The target was the HTH araC/xylS-type domain-containing protein from Marinobacter sp. C1S70.

Target sequence: MPLKGSPAPKSEANLEFLVARTRCHRKPGNLEADETAMQVRELIMSQPGRPCNTENIARRLDISPRTLRQHLASAGTSFRELRNEIRESFATLYLKDTNVPLESISEKLGFSDQAGFTKAYRSWTGTTPGDVRRQARSKK

Starting nanobody, numbered sequentially like the target: QVQLQESGGGLVQAGGSLRLSCAVSGITLSNAVLYWYRQAPGKQRELVAIIFFDDDTFYADSAKGRFTISRDNTKNTVYLQMDNLKPEDTAVYYCNAYYPIPHYWGQGTQVTVSS

Predicted complex (target, then binder):
């Protein structure tokens, strides 16, 4: 048994953020919609670099694209918002925890080029991938 | 509910090998990003290796070429094969899983490499 284990250094902040988002959108009659959003997140996460659209996801869930959009809207989100959330999360992991080149991260997350990735990342986070990586390394 | 349990540590001579295992329960590994970290006495915890949901891998410079991270999703287990061990590799080794909710940590397993 280890003498010193630390709590997960990043997990509390991430958990609180996720819990707060869930609590803000919880509605008594929307359990099916919330389950659909969870299923969509899992499908996106299993293939983050594969082209995903509502038609593909809807087929995998055996529902119509219209029903999928309605369920996500009822859960307070959209396919685009869920995909961007997941792309941002994995981009940040690659940037902070690895030396994978930006072009490779872009490809792994399904962007056509690095410029598109950089623009999207800036719109999501307010900063650039290069600055995030530089900041993560300077904390050492 | 979620538990990570490391095993396979111990005492080994320099140049030797060990295989660490991390048994995971409460989540399905196929969508997780899995990490090995280590912490030597008096030092900060440092990253050793990552395996992503698509089996892409990343290694810290100190581990590259000597350590191999892998997983068996049917056994819900992640592994760290450590070859050509050095005294500098002496540390408590921890596994960690990210399943876009919080990171989950194991309790650690001691690896001691004697000269």

Nothing was measured in the lab; all structures and effects on binding were computer predictions.

## Variant 1: N31->V and P102->R

With N31->V in CDR1 and P102->R in CDR3, the variant was predicted to bind far tighter than the starting nanobody. V31 lay against target S46, as the asparagine had, while R102 only grazed target L15. The pose shifted, and binder T28 gained a hydrogen bond to target E42, binder V33 reached target L93, and framework L47 met target D97. This reseating may explain the gain, though neither mutation could be credited alone. Both entered the parent sequence.

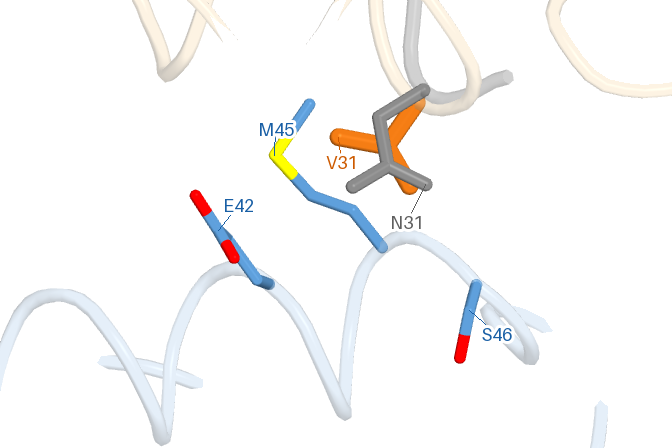
N31->V beside target E42, M45 and S46, with the old side chain gray, the new one orange and target residues blue. In every panel, a dashed line is a polar contact in that particular model; the text follows the consensus of the predictions, so the two can differ.

## Variant 2: V31->R and R102->H

It would seem that V31->R and R102->H left predicted affinity far lower. The variant could not be placed reliably on the target. A long, charged arginine may have been a poor fit where valine sat against target S46, but the histidine could also have contributed. The parent sequence was kept.

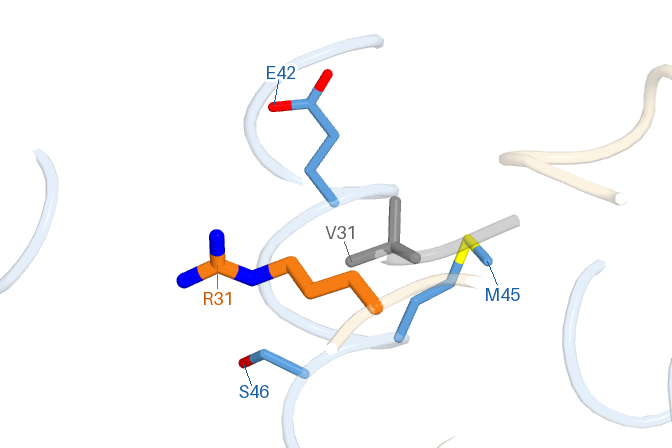
V31->R with target E42, M45 and S46.

## Variant 3: F52->D

F52->D in CDR2 was a predicted loss for binding. The phenylalanine had rested on target Y94 and T98. In a shifted pose, the aspartate hydrogen-bonded to that tyrosine and formed a salt bridge with target K108, but no longer touched T98. The polar bonds apparently did not repay the loss of the ring's nonpolar packing, and F52 stayed.

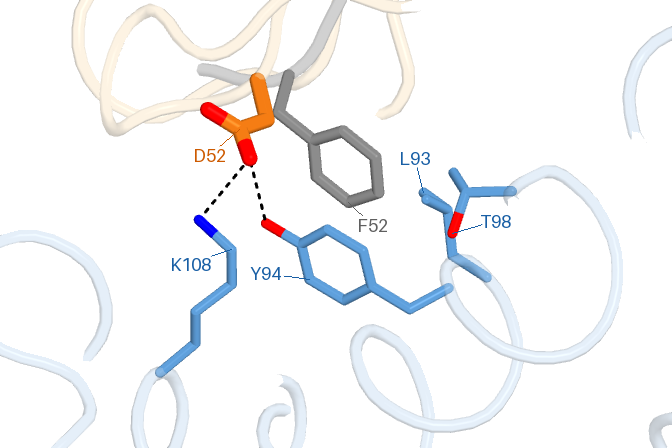
F52->D with target L93, Y94, T98 and K108.

## Variant 4: P100->I

Set against the parent sequence, the P100->I variant was predicted to bind about the same. This CDR3 proline had nestled against target M38, R41 and M45. Isoleucine retained M38 and R41 but not M45, and binder Y99 lost its packing on target E42 as the pose moved. The contacts did not explain why this cost so little. Proline was retained.

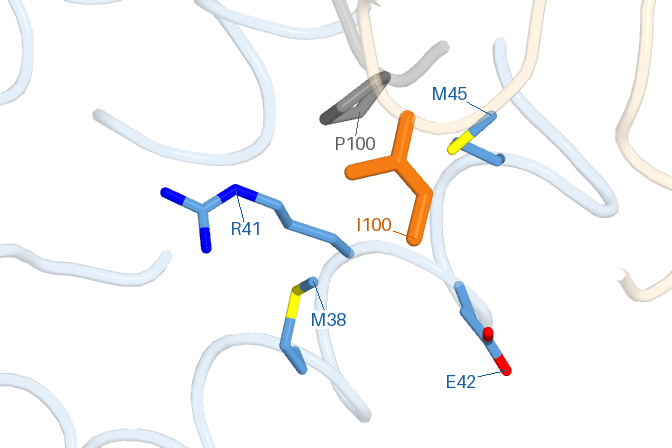
P100->I with target M38, R41, E42 and M45.

## Variant 5: D54->P

D54->P in CDR2 appeared to leave predicted affinity far higher. The aspartate had merely brushed target K108, and the proline made no lasting contact. The pose changed, with binder F53 moving from target P48 and F90 to S46. Proline restricts the backbone, so the benefit may have come from loop shape rather than any direct interaction. The mutation joined the parent sequence.

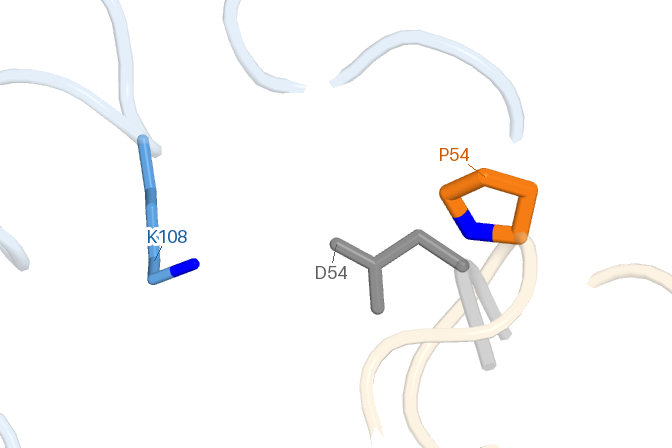
D54->P with target K108.

## Variant 6: F58->Q and Y104->F

F58->Q in CDR2 with Y104->F in CDR3 was a large predicted loss for binding. Binder F58 had covered target Y94, T98 and V100. Of these, glutamine kept only T98, though it added a hydrogen bond to the backbone of target N99. Binder F104 touched target A13, and the shifted pose parted binder P100 from target R41. Lost aromatic packing was a plausible cause, but the mutations were not separated, and both were dropped.

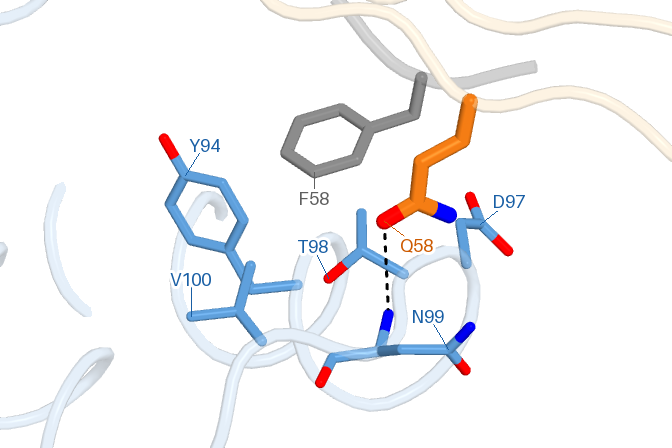
F58->Q with target Y94, D97, T98, N99 and V100.

## Variant 7: P100->V

The P100->V variant was predicted to bind far more weakly than the parent sequence. Where proline had met target M38, R41 and M45, valine reached only M38. As the pose moved, binder Y99 lost its packing on target E42 and binder I101 left target E85. Since isoleucine had been tolerated, albeit in an earlier parent sequence, the trouble may have been valine's shorter reach more than the loss of the proline ring. P100 stayed.

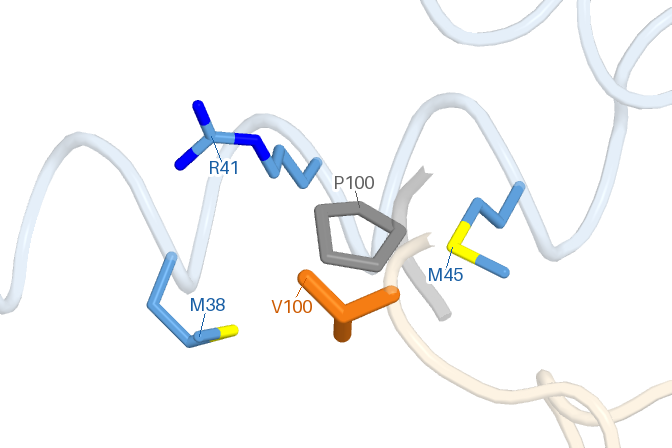
P100->V with target M38, R41 and M45.

## Variant 8: Y99->R

It would seem that Y99->R in CDR3 left modelled affinity much lower. The tyrosine had hydrogen-bonded to target E42 and leaned on both E42 and M45. Arginine formed a salt bridge with E42 and still touched M45, but the pose shifted: binder T28 lost its hydrogen bond to E42, and binder P100 left target M38 and R41 for S89. Pairing the charges apparently came at the expense of the surrounding fit, so tyrosine remained.

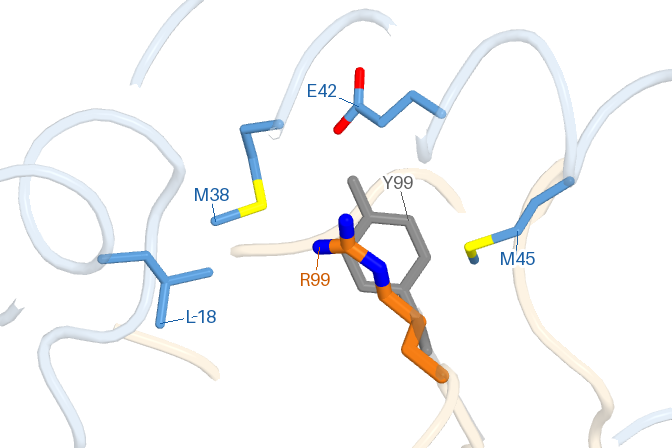
Y99->R with target L18, M38, E42 and M45, the old binder laid onto the new pose.

## Variant 9: Y35->F and I101->V

Y35->F in CDR1 with I101->V in CDR3 was a large computed loss for binding. Lacking the hydroxyl, binder F35 could not keep the hydrogen bond to target D97 and lay against target L93 instead. Binder V101 still touched target E85. In the altered pose, binder T28, V33 and F52 lost their holds on target E42, L93 and T98, respectively. The missing hydroxyl was the likelier cause, though it was not tested alone. Neither mutation was kept.

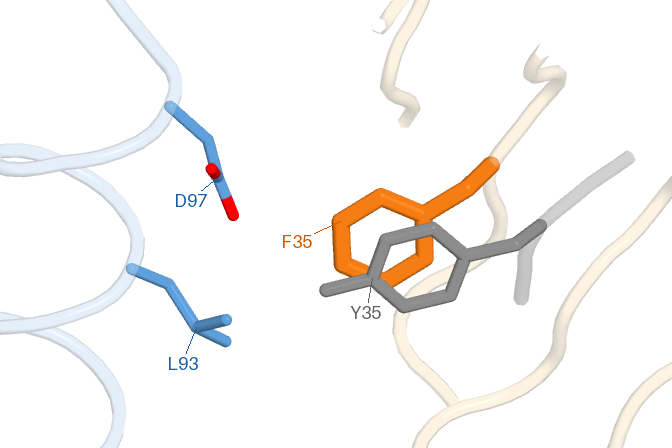
Y35->F with target L93 and D97.

## Variant 10: D56->T and Y104->K

With D56->T in CDR2 and Y104->K in CDR3, the variant was expected to bind far more weakly than the parent sequence. No dependable pose emerged. Binder D56 had formed a salt bridge with target K108, which neutral threonine could not reproduce, whereas binder Y104 had made no consistent contact. That pointed toward the lost charge without clearing the new lysine. Both mutations were discarded.

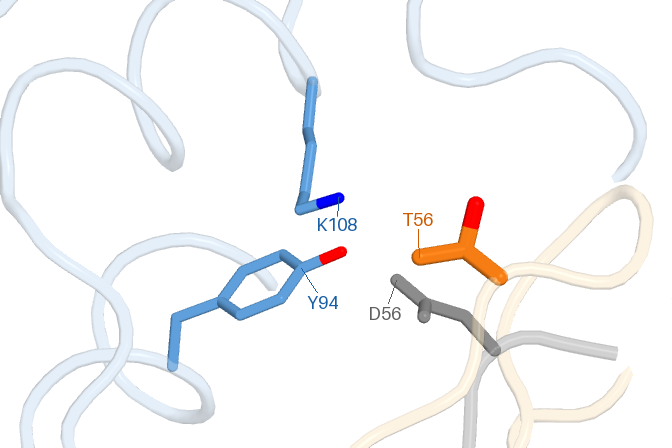
D56->T with target Y94 and K108.

## Variant 11: F53->P and Y98->F

F53->P in CDR2 and Y98->F in CDR3 appeared to leave predicted affinity higher. Binder position 53 traded target S46 for the aromatic F90, and binder D56 gained a hydrogen bond to target Y94. Binder F98 lay on target S89 and L93 just as the tyrosine had, suggesting that the hydroxyl was dispensable. Adjacent prolines may have settled CDR2 against the target, but the credit could not be divided. Both mutations passed into the parent sequence.

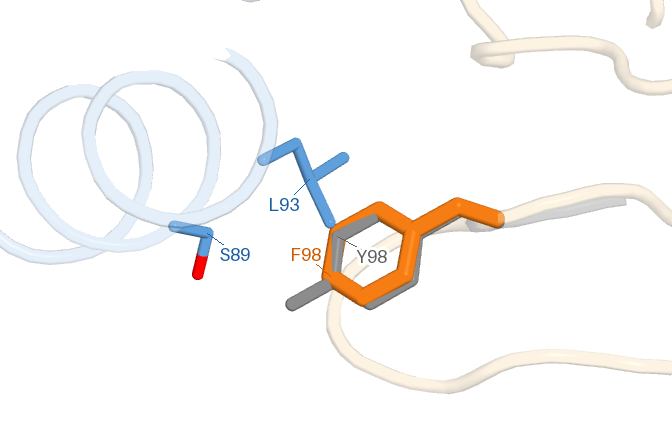
Y98->F with target S89 and L93.

## Variant 12: V33->Q and F58->Y

V33->Q in CDR1 with F58->Y in CDR2 was a large predicted loss for binding. Glutamine still touched target F90 and L93, but put a polar amide where valine had matched their hydrophobic surface. Binder Y58 kept target T98 and V100, lost target Y94 and hydrogen-bonded to the backbone of target N99. The pose shifted, pulling binder L47 and I50 off target D97 and binder F52 off target L93. The pair was not adopted.

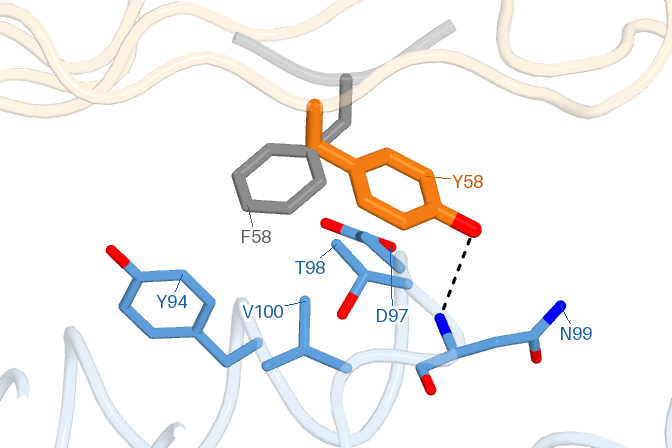
F58->Y with target Y94, D97, T98, N99 and V100.

## Variant 13: F58->Y

Carrying F58->Y alone, the variant was predicted to bind about as well as the parent sequence. Despite a shift in pose, the ring stayed on target Y94, T98 and V100, and its hydroxyl added a hydrogen bond to target K108 with no evident benefit. This implicated V33->Q, alone or in combination, in the previous loss. F58 was retained.

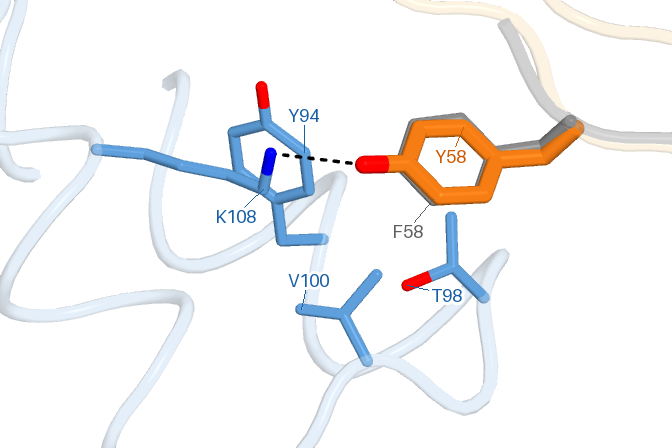
F58->Y with target Y94, T98, V100 and K108.

## Variant 14: F98->M

It would seem that F98->M in CDR3 left predicted affinity about where it was. Methionine kept the contact with target L93 and exchanged target S89 for F90. A flexible hydrophobic side chain could apparently stand in for the ring here. The parent sequence was unchanged.

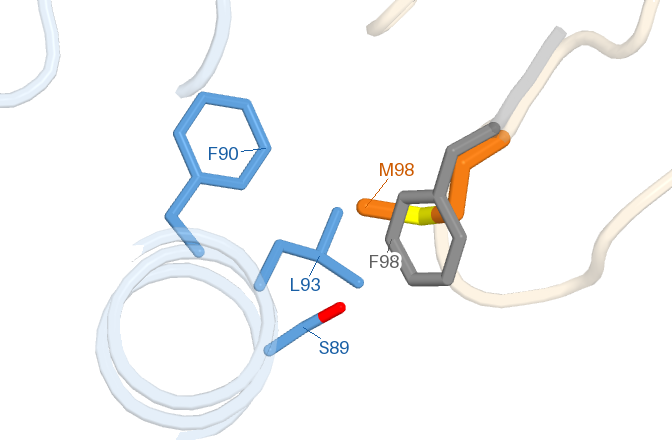
F98->M with target S89, F90 and L93.

## Variant 15: F52->S and D56->M

F52->S with D56->M, both in CDR2, was a large predicted loss for binding. The variant's position on the target was left uncertain. Serine removed the ring that had lain across target L93, Y94 and T98, while methionine could replace neither the aspartate's hydrogen bond to target Y94 nor its salt bridge with target K108. Either could have done the damage, and neither was kept.

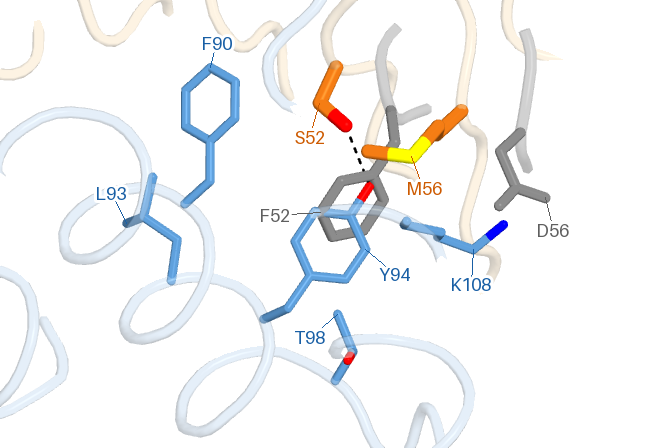
F52->S and D56->M with target F90, L93, Y94, T98 and K108.

## Variant 16: F52->W

The F52->W variant was predicted to bind more weakly than the parent sequence. Tryptophan kept target L93 and Y94 but swapped T98 for F90. With the shift in pose, binder L47 and I50 left target D97, and binder F58 lost target Y94 while gaining N99. The larger ring seemed to displace its neighbours, which, alongside the smaller replacements, suggested that both size and hydrophobicity mattered. F52 stayed.

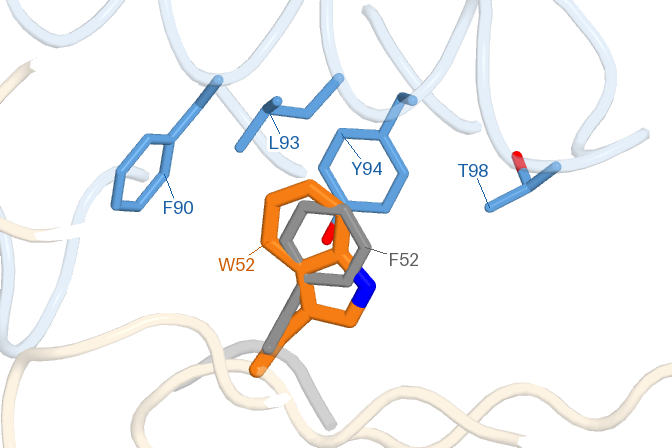
F52->W with target F90, L93, Y94 and T98.

## The resulting design

Variant 11 was the best overall, carrying N31->V, F53->P, D54->P, Y98->F and P102->R. It had a confidently modelled interface and was predicted to bind far tighter than the starting nanobody.

Final sequence: QVQLQESGGGLVQAGGSLRLSCAVSGITLSVAVLYWYRQAPGKQRELVAIIFPPDDTFYADSAKGRFTISRDNTKNTVYLQMDNLKPEDTAVYYCNAFYPIRHYWGQGTQVTVSS

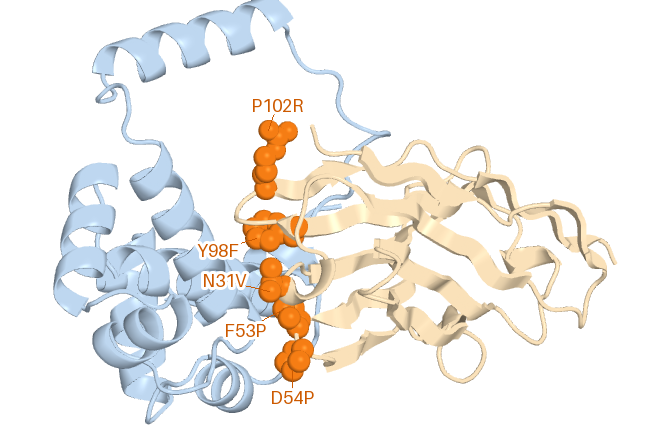
The whole final complex, with the target pale blue, the binder pale orange and side chains that differ from the start as orange spheres.

## What the predictions favored

On the target's helical F90, L93 and Y94 and the adjoining loop at T98 and V100, the predictions favored closely fitted hydrophobic side chains. In the binder, that meant valine at 33, phenylalanine at 52, phenylalanine or tyrosine at 58, and phenylalanine or methionine at 98. Prolines suited binder positions 53 and 54, with only 54 tested alone. The preferred designs also kept binder Y35's hydroxyl on target D97 and binder D56's carboxylate on target K108, although that evidence came from paired mutations.

Along the target helix from M38 to S46, they favored binder Y99 and T28 hydrogen-bonding to E42, proline or possibly isoleucine at binder position 100, and valine at 31, which arrived together with R102.

They argued against polar side chains at binder positions 33 and 52, tryptophan at 52, valine at 100, and trading a well-seated ring for a salt bridge, which lowered predicted affinity at both 52 and 99.